Editing a nanobody against a bacterial DUF1653 protein

The target is a bacterial DUF1653 domain-containing protein, possibly a single domain of it: MTTPKPKNQELKTPGRYRHYKGSDYDVYEVATHSEDESSLVVYRPCYGEKALWVRPLSMFEEEVLVEGKSVPRFAYIGEIPNDEKMI

The starting nanobody, numbered sequentially like the target, is: QWQLVESGGGLVQAGGSLRLSCTASGFTGNIVSSGWYRQTAGNEREWVAFINARGRTEYADSVKGRFTISRDNAKNTVYLQMNSLKPEDTAVYYCATLVLEGYQVTLYWGQGTPVTVSS

The two are predicted to dock like this:
């Protein structure tokens, strides 16, 4: 029914990530949904109103096709600067 | 429904210590992380420390080695132990808690507890 997926055991949190279209996001934690035990990434854009969002871990970690190449939707680019940590 | 109540602030001499407490009450959700911020008049709130659900801690450079954040899950309480206090630590201290409830994530704030460090 579901395709096997690679084990994903090293999403770095907290950390700054770059979306494949160029915008940056700060990831704070991978939390567990209390009712279904699914993993949710807690993050916010580094731009705009910087609202907090959640996204399923699998969708955060997925790869996308860009000009025929498979690239990560979100790629780790470094630590969140200490004076910009919000949580 | 969530309420955060800070306590433990007050007046202390430079070099002294205080322990701040932040107790959460309300309906359920998963606490993702908790933290402390501080604010002086005319300035934005400054992040001080956080602790996540797995117990990992981080601190602002200005307080490293002097402040310790900890949590007592049985009491739904987060603490900030403040040692070696300096007049520069004078501020109103706010606790904040990031809560996941269903698929909504919300940052809740306490009302603040003032700390004054005299020389």
């Amino acid at each position: 029914m579901t395709t096997p997926k690679p084990k994903n055991q090293e999403l770095k949190t907290p950390g700054r990530y770059r979306h494949y279209k160029g915008s940056d996001y700060d990831v704070y934690e991978v939390a567990t949904h209390s009712e279904d035990e699914s993993s949710l990434v807690v993050y916010r854009p580094c731009y705009g109103e910087k609202a907090l969002w959640v996204r399923p871990l699998s969708m955060f970690e997925e790869e996308v096709l860009v000009e025929g190449k498979s690239v990560p939707r979100f790629a780790y680019i470094g630590e969140i600067p200490n004076d910009e940590k919000m949580i | 429904q969530w309420q955060l109540v800070e306590s433990g602030g007050g007046l202390v001499q430079a070099g002294g210590s205080l322990r701040l407490s932040c107790t959460a009450s309300g309906f359920t959700g998963n606490i993702v992380s908790s933290g402390w911020y501080r604010q002086t008049a005319g300035n934005e709130r400054e992040w001080v420390a956080f602790i996540n659900a797995r117990g990992r801690t981080e601190y602002a450079d200005s307080v490293k080695g002097r402040f310790t954040i900890s949590r007592d899950n049985a009491k739904n309480t987060v603490y900030l132990q403040m040692n070696s206090l300096k007049p520069e630590d004078t501020a109103v201290y706010y606790c904040a808690t990031l809560v996941l409830e269903g698929y909504q994530v919300t940052l809740y704030w306490g009302q603040g507890t003032p700390v004054t460090v005299s020389s």

All structures and outcomes here are computed predictions, and none has been checked by experiment.

The first trial is R54G, in CDR2, and predicted binding is about the same. The binder's Arg54 forms a salt bridge with target Glu29, whereas glycine makes no lasting contact. The binder's Arg56 takes over the bridge, which may cushion the loss. The starting design remains the current lead.

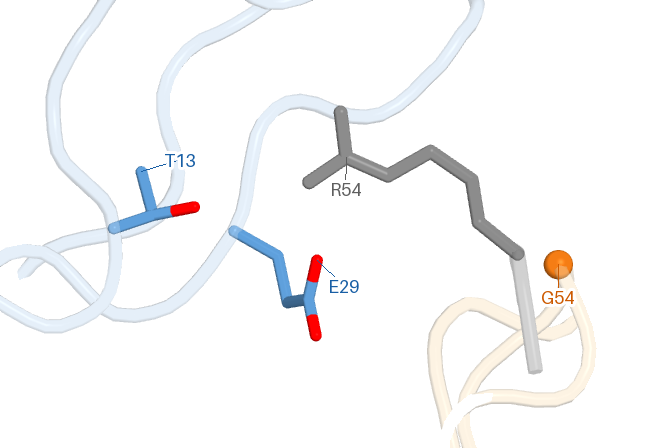
R54G is shown near target Thr13 and Glu29, with the old side chain in gray, the new one in orange and target residues in blue. These views use one predicted model apiece and draw its polar contacts as dashes; the text goes by what most predictions agree on, which may be fewer bonds.

N30Y+Y103V+V105G+L107G is predicted to bind far more weakly. In the current lead, Asn30 of CDR1 hydrogen-bonds to the backbone of target Thr32. In CDR3, Tyr103 lies against target His33, Leu40 and Val54, Val105 against target Val42, Leu52 and Val54, and Leu107 grazes target Met86. The variant cannot be placed reliably. Stripping so much nonpolar surface from CDR3 is a likely cause, though no edit is isolated.

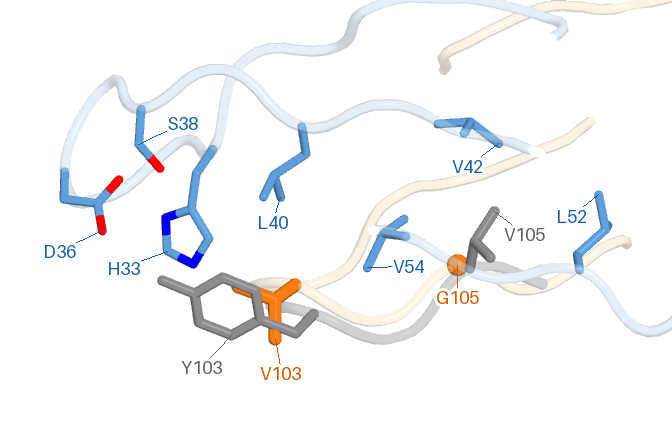
Y103V and V105G are overlaid on the earlier pose, near target His33, Leu40, Val42, Leu52 and Val54.

L98F, in CDR3, is predicted to destabilize the complex. The binder's Leu98 rests against target Ile87, and with phenylalanine there is no dependable pose. Both side chains are hydrophobic, so the trouble is probably shape, with a broad, rigid ring fitting poorly where a smaller aliphatic group sits.

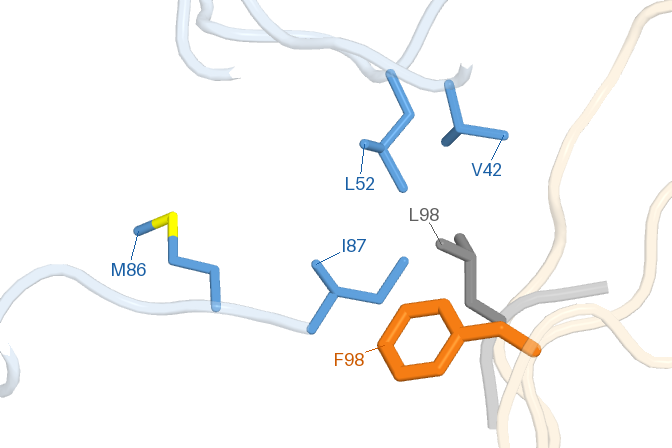
L98F is shown with target Val42, Leu52, Met86 and Ile87.

With N52E, in CDR2, the nanobody is expected to be a much weaker binder. Its Asn52 lies against target Glu29 and hydrogen-bonds to it, while the variant has no convincing placement. An amide can donate a hydrogen bond to a carboxylate. Glutamate normally cannot, and it would presumably bring two negative charges together.

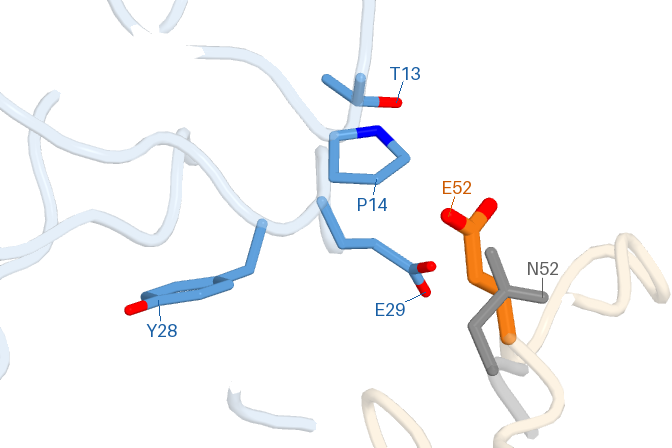
N52E is shown with target Thr13, Pro14, Tyr28 and Glu29.

N30K+E58W+L100Y+L107M is far inferior by the score. It replaces the binder's Glu58, which touches target Pro14 and forms a salt bridge with target Lys85, and the binder's Leu100, which meets target Leu40. The residues facing target Thr32 and Met86 change too. The new pose is uncertain, so a lost charge pair and crowding by two aromatic side chains are only possible explanations.

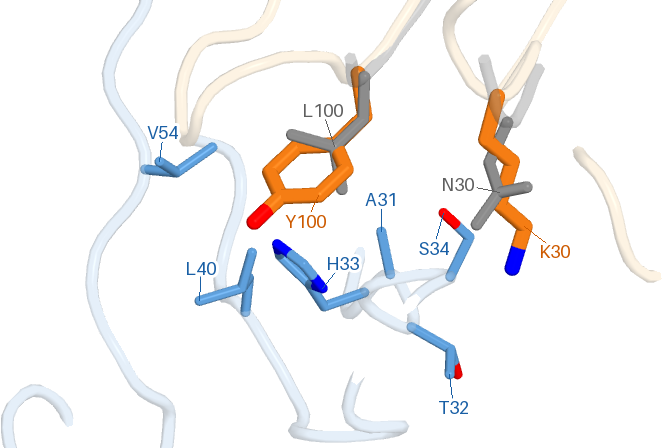
L100Y and N30K are overlaid on the earlier pose, near target Thr32, His33, Leu40 and Val54.

N52I is predicted to bind more weakly. Isoleucine is not much larger than asparagine, but its side chain cannot hydrogen-bond to target Glu29, and the variant finds no reliable position. Together with N52E, this suggests that the target's carboxylate needs a hydrogen-bond donor at binder position 52.

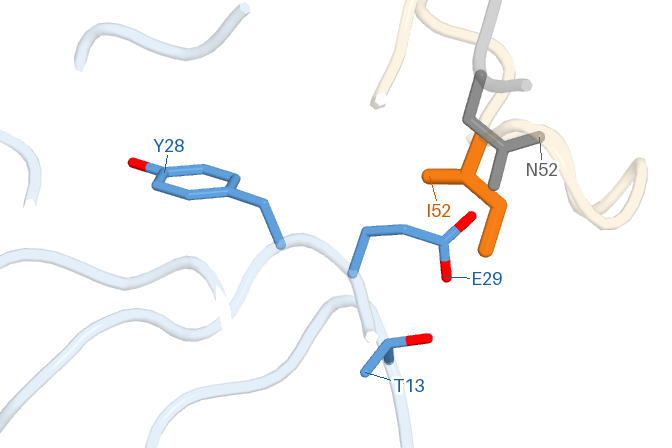
N52I is shown with target Thr13, Tyr28 and Glu29.

R54H leaves the predicted stability of the complex essentially unchanged, and it is not adopted. The salt bridge to target Glu29 disappears, and histidine only brushes target Val30. No replacement bridge appears this time, so the binder's Arg54 seems to matter less than Asn52, although both address the same glutamate.

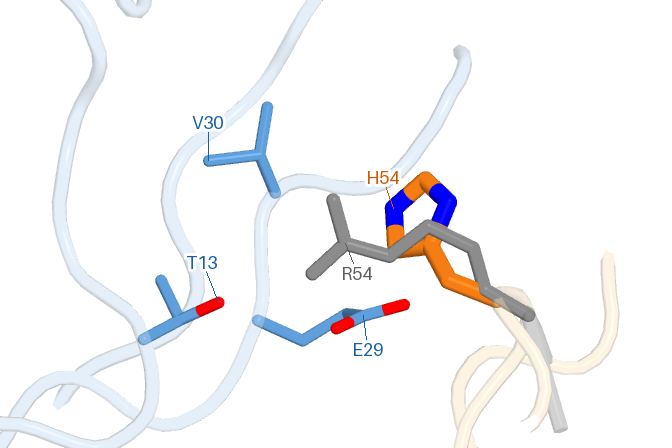
R54H is shown with target Thr13, Glu29 and Val30.

S33I, in CDR1, is predicted to bind more tightly and becomes the current lead. Serine just reaches target Ile87, and isoleucine makes only light contact with target Tyr28 and Ile87. Elsewhere, the binder's Tyr37 gains a hydrogen bond to the backbone of target Lys85, and its Phe50 comes against that lysine. The larger nonpolar side chain may act indirectly, helping the target's C-terminal tail settle onto the nanobody.

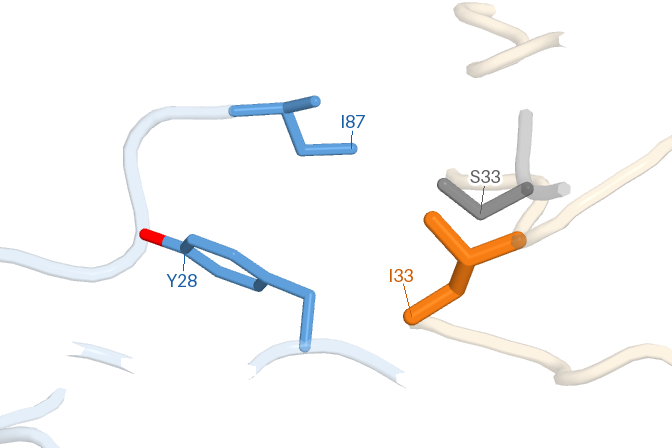
S33I is shown with target Tyr28 and Ile87.

N30T+V32P+N52S+R56K is predicted to destabilize the complex greatly. In the current lead, Val32 sits against target Glu29, Ala31 and Val42. The binder's Asn52 hydrogen-bonds to target Glu29, and its Asn30 and Arg56 to the backbone of target Thr32 and Thr13, respectively. No trustworthy pose emerges for the variant. Proline could distort CDR1 and serine could fall short of the glutamate, but the effects cannot be separated.

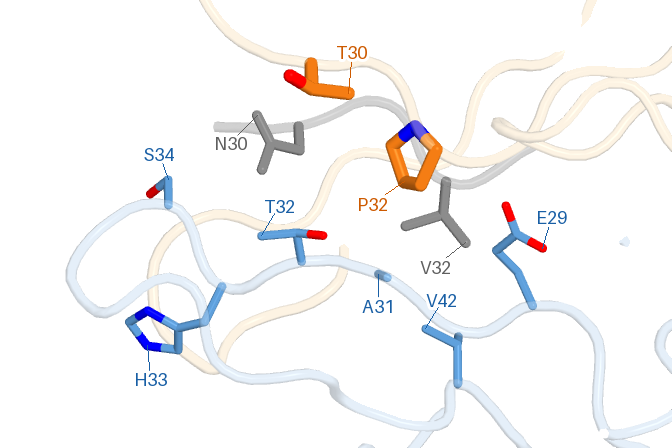
V32P and N30T are shown with target Glu29, Ala31, Thr32 and Val42.

N30S is about level with the current lead by the score, and is not kept. Serine loses the hydrogen bond to the backbone of target Thr32 and retains only a glancing contact. That bond appears dispensable, at least when a small polar residue stands in.

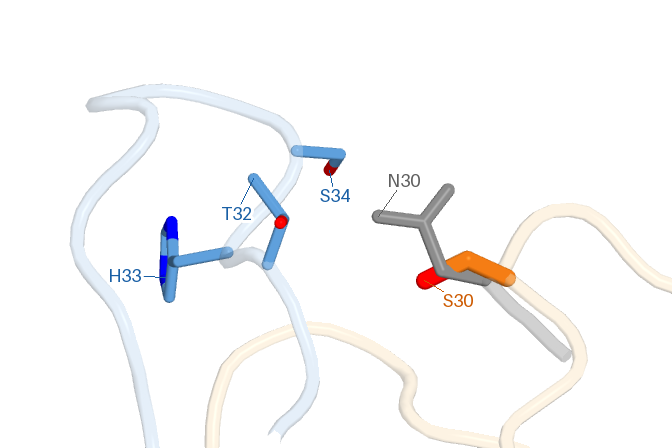
N30S is shown with target Thr32, His33 and Ser34.

F50Y+R54L+L98T+L107Y is expected to be a far weaker binder. In the current lead, Phe50 of CDR2 contacts target Tyr28, Lys85 and Ile87, Leu98 contacts target Leu52 and Ile87, and Leu107 also meets Ile87. The binder's Arg54 now only skims target Glu29 and Val30. Three of the edits thus put hydroxyl groups around one hydrophobic target residue, which may spoil the packing, though the variant's pose is too uncertain to show it.

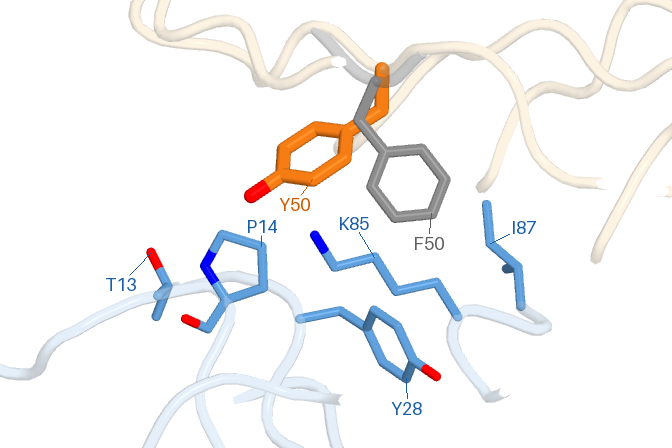
F50Y is overlaid on the earlier pose, near target Pro14, Tyr28, Lys85 and Ile87.

Much weaker binding is predicted for N30T+Y103K+V105M+L107I. The binder's Tyr103 covers target His33, Leu40 and Val54, and its Val105 covers target Val42 and Leu52. The other edits alter the residues meeting target Thr32 and Ile87. The variant has no well-defined placement. A charged lysine seems ill suited to this largely nonpolar patch, and methionine may be too long, but neither is tested alone.

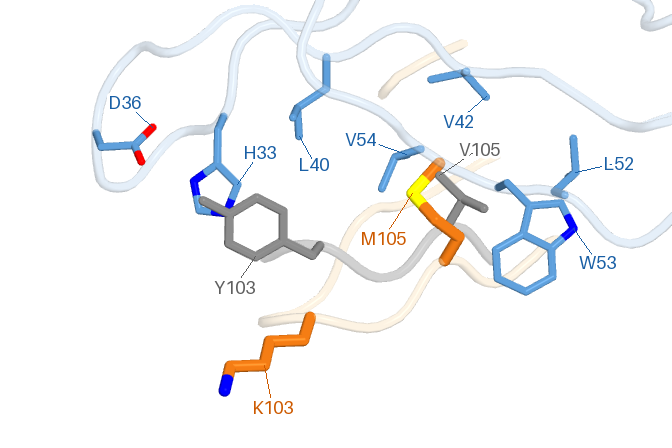
V105M and Y103K are shown with target His33, Leu40, Val42, Leu52 and Val54.

L98I is predicted to stabilize the complex, and it joins S33I in the current lead. Isoleucine contacts target Leu52 and Ile87 just as leucine does, but the binder's Val105 leaves target Val42 and gains target Trp53 and Val54. Moving the side-chain branch closer to the backbone may adjust how CDR3 lies along that strand. Set beside L98F, this suggests that position 98 distinguishes among hydrophobic shapes.

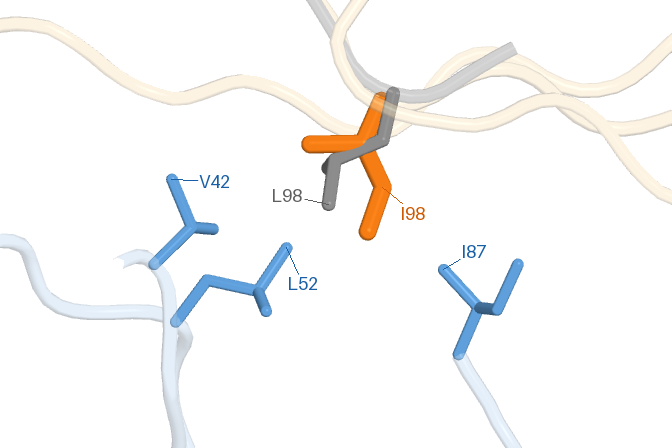
L98I is shown with target Val42, Leu52 and Ile87.

L107P, in CDR3, is superior by the score and is carried forward. Leucine lies against target Ile87, while proline reaches both Ile87 and target Leu52, and the binder's Ala96 now meets Ile87 as well. Proline offers a compact nonpolar ring and restricts the backbone, and either property could help the loop close around these residues.

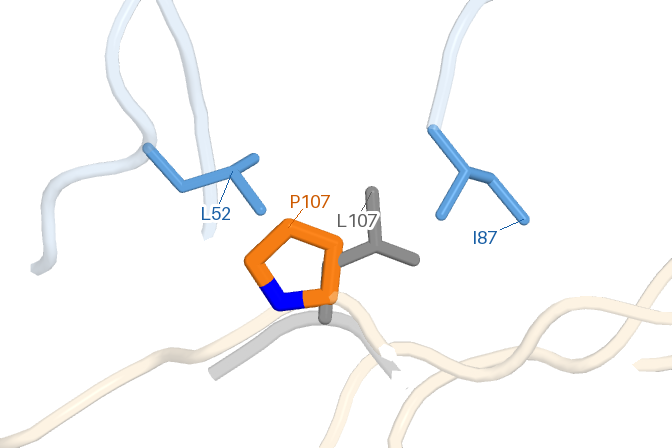
L107P is shown with target Leu52 and Ile87.

With N30L, the nanobody is predicted to bind more weakly. The hydrogen bond to the backbone of target Thr32 gives way to faint contacts with target Ala31 and Thr32. Serine loses the same bond without penalty, so a likelier reason is that leucine adds a hydrophobic group where little is available to bury it.

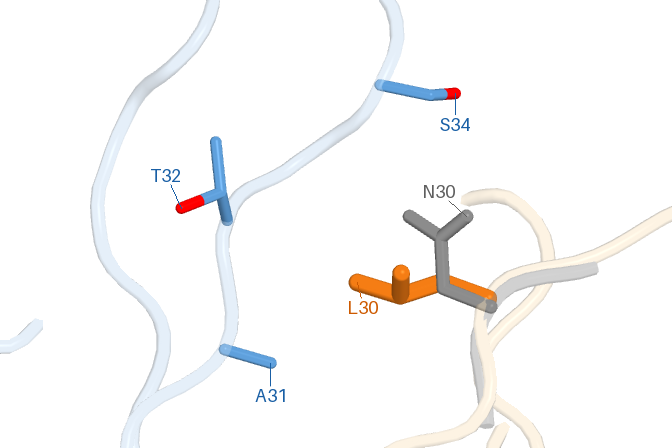
N30L is shown with target Ala31, Thr32 and Ser34.

N30E+E101D+Q104R+T106N is expected to be a stronger binder, and all four edits enter the current lead. Binder position 30 trades its hydrogen bond to target Thr32 for a light touch on target Ser34. In CDR3, positions 101 and 104 have no persistent target contact before or after, and Asn106 gains only a marginal one with target Leu52. These contacts do not explain the improvement, and no single edit can be credited.

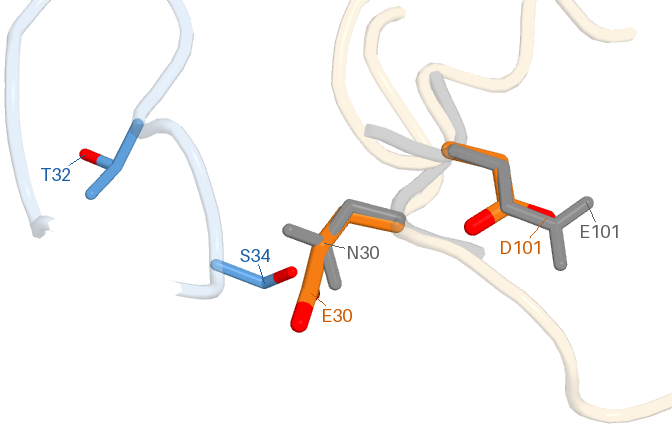
N30E and E101D are shown with target Thr32 and Ser34.

R54Q is predicted to bind about as tightly as the current lead, which stays in place. In that design Arg54 again forms a salt bridge with target Glu29 and also lies against target Gln9. Glutamine only grazes Glu29, while the binder's Arg56 gains a hydrogen bond to target Thr13. As with glycine and histidine, losing the bridge has little apparent cost.

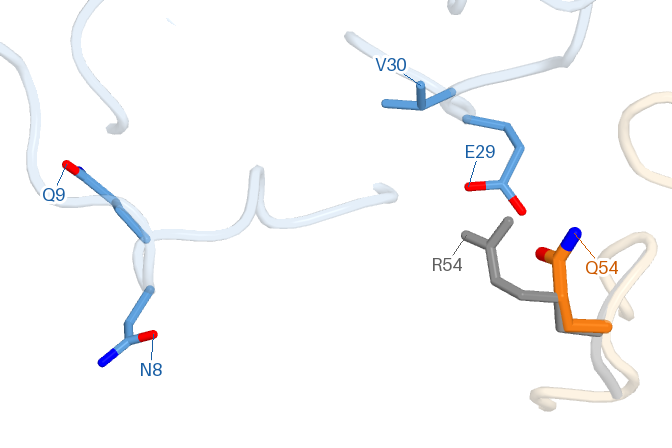
R54Q is shown with target Asn8, Gln9, Glu29 and Val30.

Y103F makes no appreciable difference by the score, and tyrosine is retained. Phenylalanine keeps the contacts with target His33, Leu40 and Val54, which suggests that the aromatic ring does the work and the hydroxyl adds little.

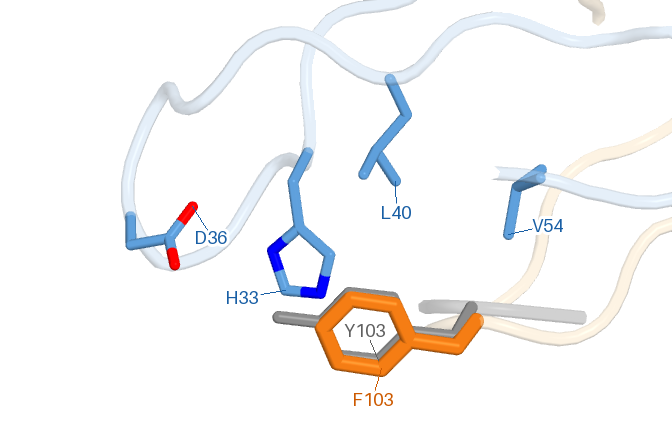
Y103F is shown with target His33, Asp36, Leu40 and Val54.

The best design overall carries N30E+S33I+L98I+E101D+Q104R+T106N+L107P. It is predicted to bind far more tightly than the starting nanobody, although its interface is modelled with only moderate confidence.

Its sequence is: QWQLVESGGGLVQAGGSLRLSCTASGFTGEIVISGWYRQTAGNEREWVAFINARGRTEYADSVKGRFTISRDNAKNTVYLQMNSLKPEDTAVYYCATIVLDGYRVNPYWGQGTPVTVSS

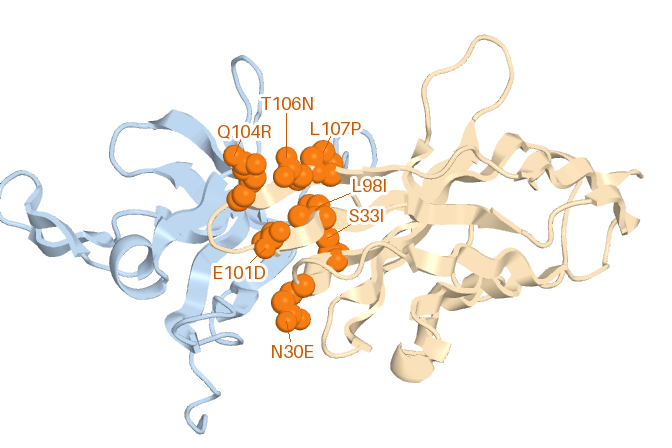
The whole final complex is shown with the target in pale blue, the binder in pale orange and the side chains that differ from the start as orange spheres.

The predictions favor a binder that fits nonpolar side chains closely around the target's C-terminal tail, especially Ile87, and around nearby target Leu52. The binder's Ile98 and Pro107 touch both, and its Phe50, Ala96 and Trp109 also surround Ile87, with Ile33 a favorable substitution nearby. Every single edit that improves the design lies in this region. The framework contributes too, although it is never edited: Tyr37 hydrogen-bonds to the tail's backbone, and Trp47 rests against target Asn82 and Lys85.

On the target's strands, the models favor hydrophobic cover from CDR3. Binder Leu100 meets target Leu40, Val105 lies along target Leu52 to Val54, and position 103 takes either tyrosine or phenylalanine against target His33, Leu40 and Val54. The clearest polar preference is for a hydrogen-bond donor, asparagine, at binder position 52 opposite target Glu29. The binder's Val32 also contacts that glutamate, and its Glu58 pairs with target Lys85 despite lying near the like-charged target Glu79, but neither position is tested alone. Binder position 54 is permissive, and position 30 accepts serine and, alongside other edits, glutamate.

The predictions argue against an acidic or aliphatic replacement for binder Asn52, a bulky aromatic ring at 98 and leucine at 30. Less certainly, because the evidence comes from combined edits, they also disfavor shrinking or charging the hydrophobic face of CDR3 and adding polar groups around target Ile87.